# A nanobody against an archaeal AsnC/Lrp ligand-binding domain

A glutamate stands out from a helix of the target, offering its carboxylate to serines in the nanobody's CDR2. Farther along the helix lie a leucine, glycines and a methionine, and beside it runs a strand bearing lysines and threonines. The target is an AsnC/Lrp ligand-binding domain-containing transcription regulator from unclassified Candidatus Altiarchaeales, possibly represented here by a single domain.

Target sequence: MAKAYLEIDVIAGKEKEVRDALMEINGVKSANLISGQHDVLAVVKGESYEAISESVLGEIGMVKGIKKTTTNFVFD

Starting nanobody: QVQLVESGGGSVQAGGSLRLSCAASGNTDSISLMGWFRQGPGKEREGVASIRISSGSTYYTDSVKGRFTISQDNAKNTIYLQMNSLKPEDTAMYFCAGVRKSDGYGLPIGNVSYWGRGTQVTVSS

All structures and effects on binding are computed judgments of a modelled interface, not measurements. Numbering runs sequentially along each chain, without an antibody scheme, and substitutions are always in the nanobody.

At the outset, the nanobody's R52, S55, S57 and Y59 in CDR2 engage the target helix. In CDR3, Y105 rests on the target's L57, T71 and F73, while residues 108 to 111 follow the target strand from I66 to T69. Framework E46 forms a salt bridge with the target's K64. This design is the first lead, and each trial modifies the current lead and is compared with it.

## Trial 1: R52K+S54Q

The outcome of R52K+S54Q is a predicted loss of binding. In CDR2, R52 donates a hydrogen bond to the backbone of target S53, while S54 only grazes target E54. Lysine keeps the charge but lacks arginine's reach and flat donor group. The variant cannot be placed reliably, so the cause remains uncertain, and the starting design stays.

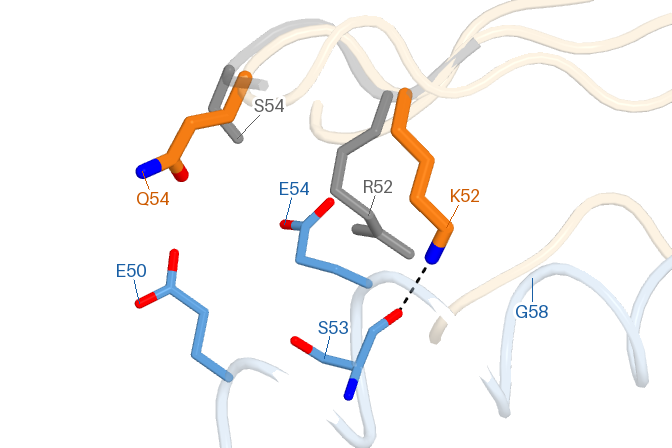
R52K+S54Q near target E50, S53, E54 and G58, with old side chains gray, new ones orange and target residues blue. The close-ups each come from a single predicted structure, whose polar contacts are dashed; only those that persist from model to model count as bonds in the text.

## Trial 2: L107K+G110N

Put simply, L107K+G110N is predicted to make the nanobody stick far less tightly. In CDR3, L107 brushes target G61, and G110 pairs backbone to backbone with target K67. A new positive charge near a lysine-rich strand could be costly, as could losing glycine's flexibility, but no dependable structure emerges to test either idea. The pair is dropped.

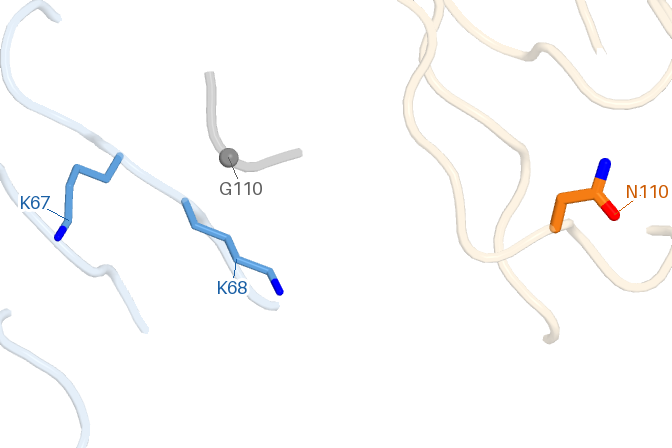
G110N superimposed on the earlier design's pose, beside target K67 and K68.

## Trial 3: Y59F

Here Y59F is examined, and predicted binding is greatly enhanced. The CDR2 tyrosine hydrogen bonds to the backbone of target E54 and lies over E54, G58 and M62. Phenylalanine gives up that bond and covers target S55, G58, E59 and M62. Without a hydroxyl to satisfy, the ring probably settles better over the flat patch left by the glycine.

Elsewhere, nanobody S54 replaces S57 as a donor to target E54, Y105 reaches target S53, and L107 meets target M62. This variant becomes the current lead.

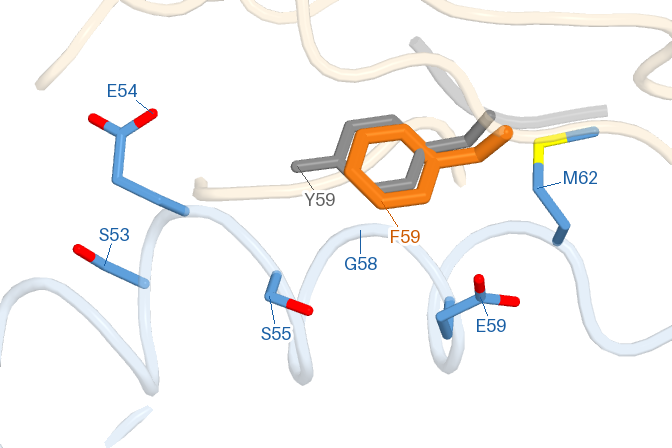
Y59F beside target S53, E54, S55, G58, E59 and M62.

## Trial 4: Y105F

Mutant Y105F shows diminished binding in the model. The CDR3 ring still lies against target L57, T71 and F73, but loses touch with S53. The hydroxyl may help cover this polar edge of a largely nonpolar patch, although it makes no evident hydrogen bond. The current lead keeps its tyrosine.

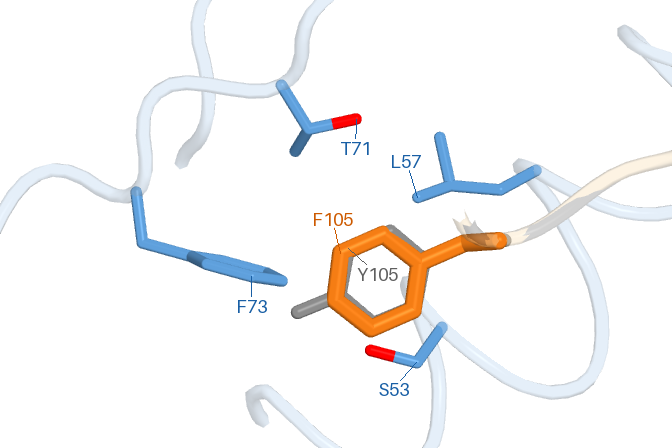
Y105F among target S53, L57, T71 and F73.

## Trial 5: Y105F+P108A

When Y105F+P108A is introduced into the current lead, predicted binding improves. This time F105 retains target S53. Where P108 presses on target G61, I66 and K68, alanine makes only light contact, and N111 gains a further hydrogen bond to target T69.

Since Y105F alone is unfavorable, the benefit appears to come from P108A, at least alongside F105. Removing the proline ring may let CDR3 settle along the strand. Both substitutions are carried forward.

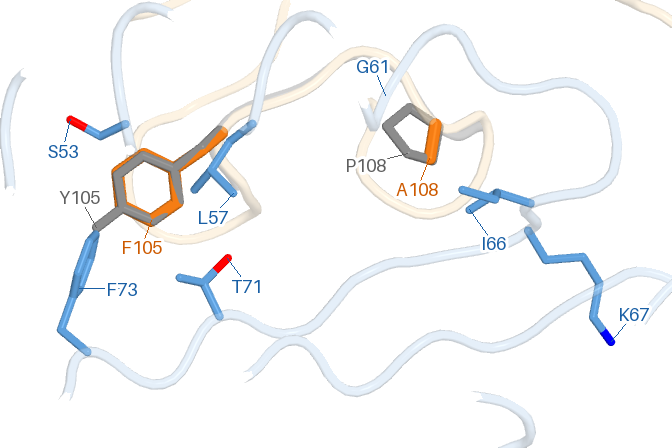
Y105F+P108A with target S53, L57, G61, I66, K67, T71 and F73.

## Trial 6: F59Y+I109Y

F59Y+I109Y has a marked consequence for complex formation: a large predicted loss. Tyrosine 59 regains its bond to the backbone of target E54, while tyrosine 109 barely reaches target K67, against which isoleucine packs. The result agrees with the earlier preference for F59, though either change could contribute. Neither is kept.

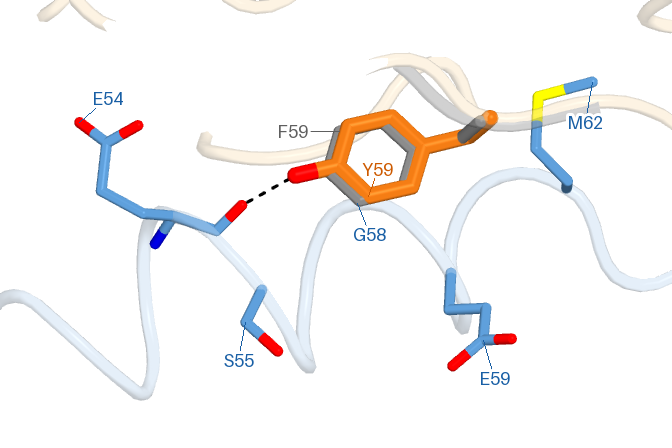
F59Y beside target E54, S55, G58, E59 and M62.

## Trial 7: S54F+L107P

The outcome of S54F+L107P is a steep fall in predicted binding. Phenylalanine 54 forfeits serine's hydrogen bond to target E54 and finds no stable partner. Proline 107 adds target G58 and G61 to leucine's contact with M62, but F105 loses target S53 and T71, and N111 loses target K68. Proline may be reshaping CDR3 at its neighbors' expense. The current lead stands.

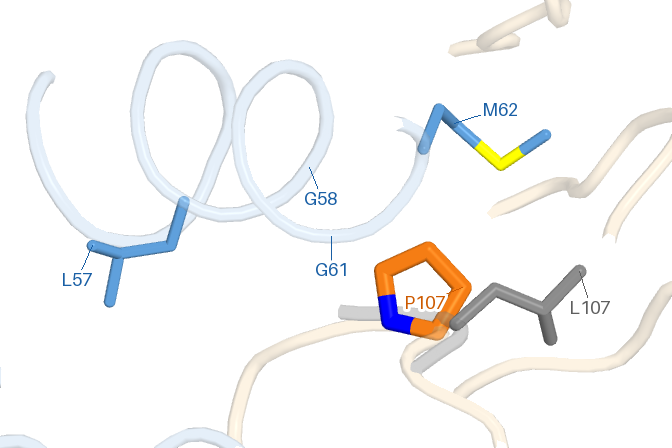
L107P against target L57, G58, G61 and M62.

## Trial 8: R52S+L107F

In short, R52S+L107F is expected to loosen the nanobody's grip considerably. Serine 52 bonds to target E54 but gives up arginine's link to the backbone of S53, along with a positive charge near the glutamate. Phenylalanine 107 still meets target M62, yet F59 loses that methionine and F105 loses target T71. The new ring may displace the established ones. The variant is set aside.

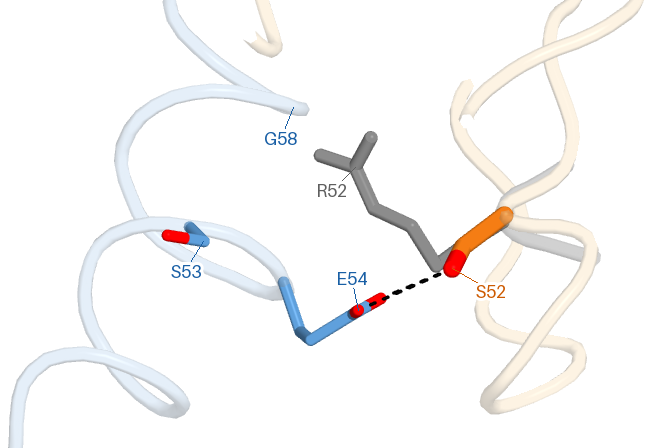
R52S near target S53, E54 and G58.

## Trial 9: F59Y+A108M

With F59Y+A108M, computed binding is sharply diminished. Tyrosine again bonds to the backbone of target E54, and methionine packs on target G61, I66 and T69 where alanine sits lightly. Meanwhile, nanobody S54 loses its bond to target E54, and N111 its side-chain bond to target T69. Bulk at 108 may crowd the strand, but the tyrosine confounds that reading. The current lead is unchanged.

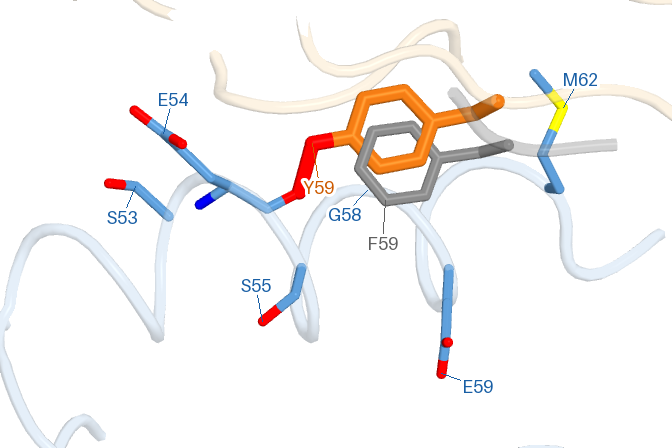
F59Y with target S53, E54, S55, G58, E59 and M62.

## Trial 10: S54P+S57T

Mutant S54P+S57T shows enhanced predicted binding. Proline 54 surrenders serine's bond to target E54, but threonine 57 forms one where serine scarcely made contact. R52 also gains a bond to the backbone of target E54. Proline may stiffen the CDR2 turn while branched threonine holds its hydroxyl in place, although their contributions cannot be separated. The pair joins the current lead.

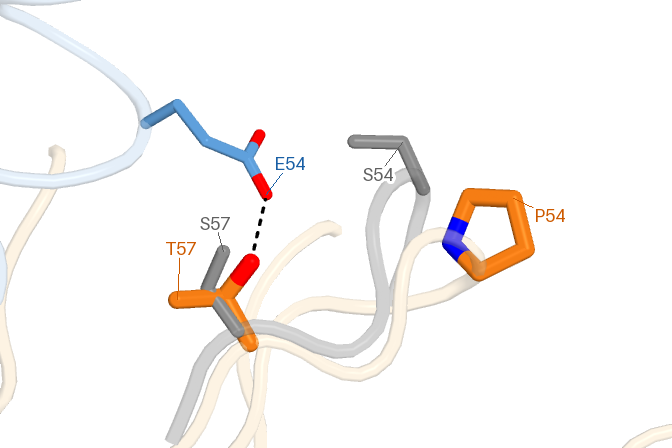
S54P+S57T around target E54.

## Trial 11: F59I+G106S

When F59I+G106S enters the current lead, modelled binding is greatly weakened. Isoleucine keeps target G58 and E59 but misses S55 and M62, which the ring spans. In CDR3, serine 106 bonds to the backbone of target L57, which glycine only skims. R52, F105 and L107 all lose contacts too, and the new bond apparently cannot compensate. Both substitutions are discarded.

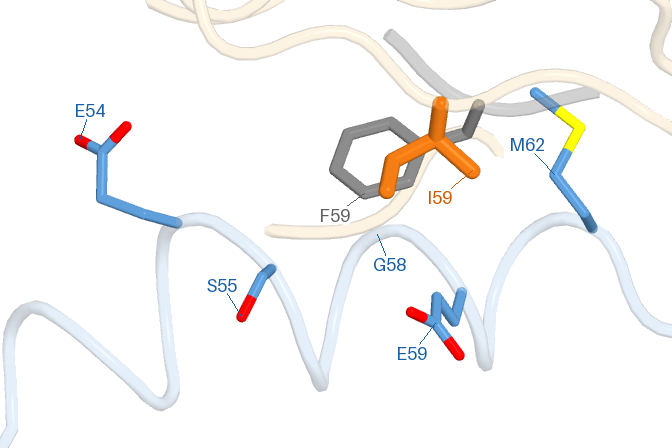
F59I beside target E54, S55, G58, E59 and M62.

## Trial 12: F105I

For complex formation, F105I brings a large predicted loss. Isoleucine still touches target S53, L57 and F73, but no longer T71. As the only change, it suggests that hydrophobicity is insufficient here: a broad aromatic ring seems necessary to bridge helix and strand. F105 stays.

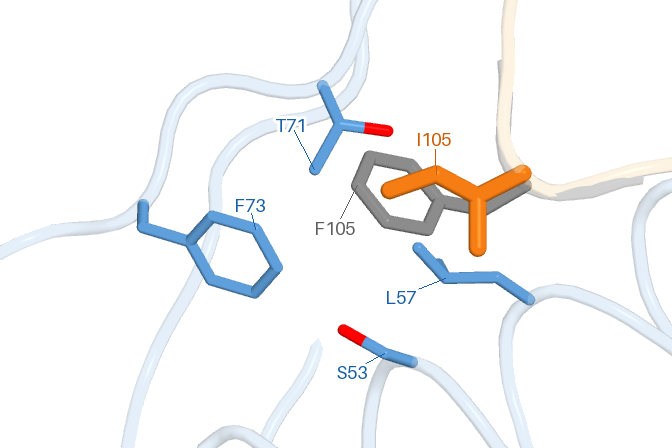
F105I among target S53, L57, T71 and F73.

## Trial 13: R52T+I109W

The outcome of R52T+I109W is a large loss of predicted binding. Threonine bonds to target E54 but lacks arginine's bonds to the backbone of S53 and E54. Tryptophan trades isoleucine's packing on target K67 for a backbone hydrogen bond, and L107 leaves target M62. As with serine, a short hydroxyl side chain seems a poor replacement for R52, though tryptophan may share the blame. Neither is retained.

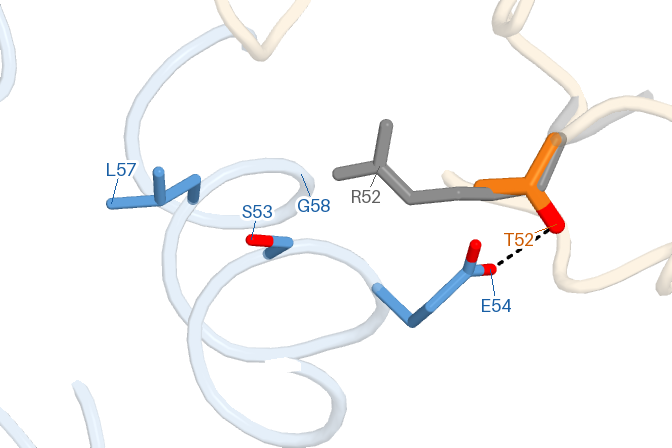
R52T near target S53, E54, L57 and G58.

## Trial 14: F59L+A108T

Put plainly, F59L+A108T should make the nanobody stick less tightly, according to the model. Leucine, like isoleucine, covers target G58 and E59 while missing S55 and M62. Threonine 108 bonds to the backbone of target G61 and packs on I66 and K68, but N111 loses its side-chain bond to target T69. Closer contact at 108 again coincides with a cost farther along the loop. The current lead remains.

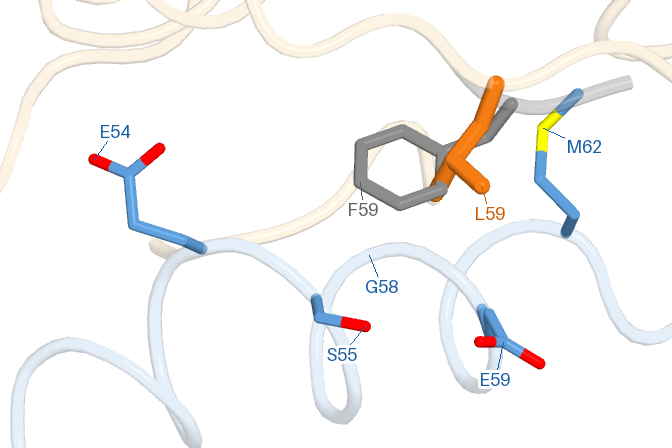
F59L against target E54, S55, G58, E59 and M62.

## Trial 15: L107F+A108G

Here L107F+A108G is examined, and computed binding is diminished. Residue 107 shifts from target M62 to G61, and glycine 108 only brushes target I66 and K67. Framework E44 reaches target I11 and I109 bonds to the backbone of target K67, but F105 loses target T71 and N111 its side-chain bond to target T69. Either the bulkier ring or the looser backbone could unsettle CDR3. The pair is not adopted.

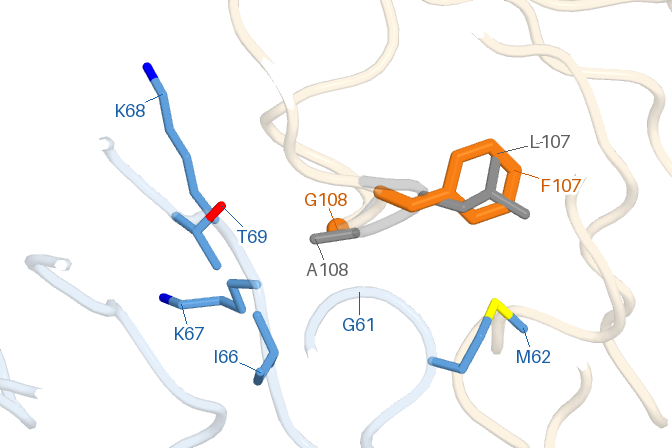
L107F+A108G with target G61, M62, I66, K67, K68 and T69.

## Trial 16: L107A+N111Y

Mutant L107A+N111Y shows greatly diminished predicted binding. Alanine shortens the side chain that meets target M62, and tyrosine removes the CDR3 amide that sits against target K68 and bonds to T69. The model finds no trustworthy arrangement for this complex, so the new contacts are unknown. The current lead holds.

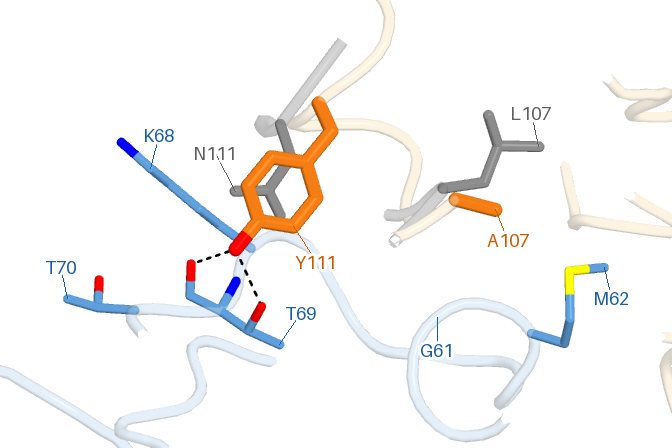
L107A+N111Y near target G61, M62, K68, T69 and T70.

## Trial 17: F59Y+N111E

When F59Y+N111E is introduced, predicted binding weakens severely. Glutamate preserves asparagine's contacts with target K68 and T69, so local contacts give little reason to fault it. Tyrosine 59 bonds to the backbone of target E54 while R52 loses its own bond there, suggesting competition between them. The glutamate's separate effect is unresolved, and both changes are dropped.

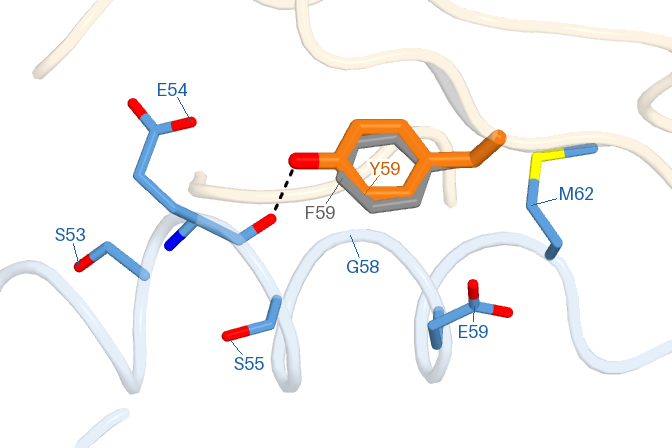
F59Y alongside target S53, E54, S55, G58, E59 and M62.

## Trial 18: F105R+G106H

The consequence of F105R+G106H for complex formation is a large computed loss. Arginine keeps target S53 and L57 but abandons T71 and F73, bringing charge to a patch that seems to prefer a ring. Histidine fills space by target L57 and G61 and bonds to T69, while N111 loses its side-chain bond to that threonine. The current lead is retained.

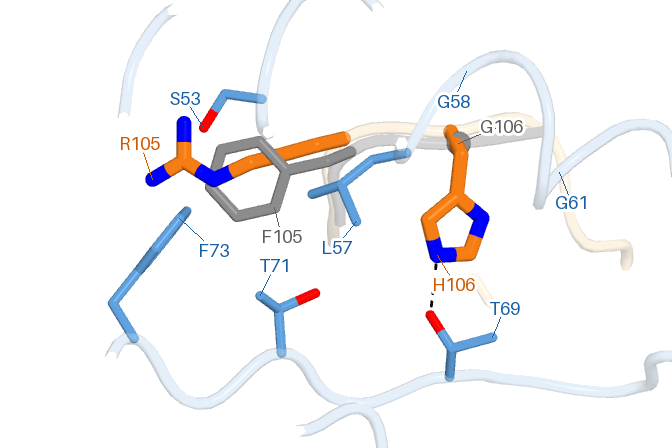
F105R+G106H with target S53, L57, G58, G61, T69, T71 and F73.

## Trial 19: G106V+G110S

The outcome of G106V+G110S is a decline in predicted binding. Valine packs on target L57 and T69, and serine keeps glycine's backbone bond to target K67 while touching K68. However, I109 exchanges its packing on that K67 for a backbone bond, and N111 again loses its side-chain bond to target T69. The glycines may permit a closer fit than added side chains allow. The pair is not kept.

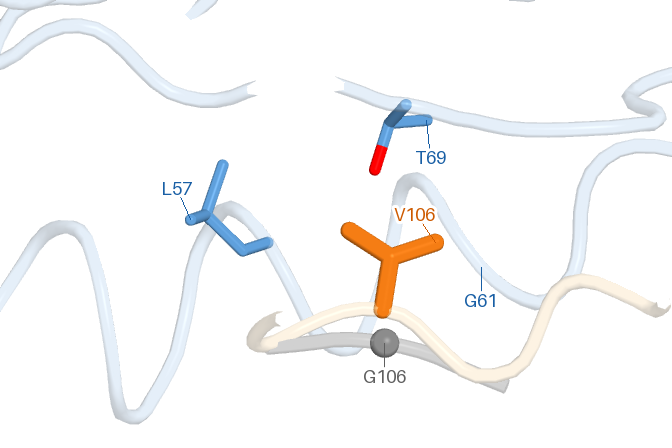
G106V beside target L57, G61 and T69.

## The resulting design

The best design is that of trial 10, carrying S54P+S57T+Y59F+Y105F+P108A. It is predicted to bind far better than the starting nanobody, with a confidently modelled interface.

Final nanobody: QVQLVESGGGSVQAGGSLRLSCAASGNTDSISLMGWFRQGPGKEREGVASIRIPSGTTFYTDSVKGRFTISQDNAKNTIYLQMNSLKPEDTAMYFCAGVRKSDGFGLAIGNVSYWGRGTQVTVSS

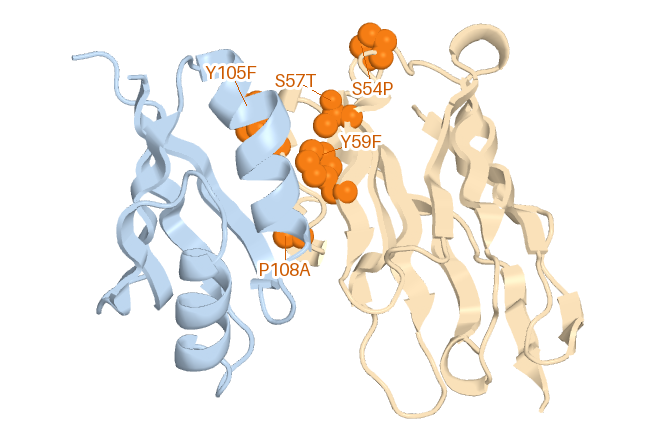
The whole final complex, with the target pale blue, the nanobody pale orange and side chains that differ from the start as orange spheres.

## What this target wants from a binder

The predictions favor aromatic rings at nanobody positions 59 and 105. Phenylalanine 59 covers the target helix from S55 to M62 and outperforms tyrosine, while a ring at 105 spans target S53, L57, T71 and F73, as isoleucine cannot. Around target E54, they favor arginine at 52 and hydroxyls at 55 and 57, with T57 accompanied by P54.

In CDR3, the preferred arrangement places L107 on target M62, a small alanine at 108, I109 and G110 along target K67, and N111 bonded to target T69. Framework E46 retains its salt bridge to target K64, though it is never varied.

The predictions discourage aliphatic replacements for the rings, short side chains at 52, and added bulk from 106 to 110. Most of these cautions rest on paired substitutions and are therefore tentative. Throughout, a new contact tends to be a poor bargain when it costs F105 its hold on target T71, or N111 its side-chain bond to target T69.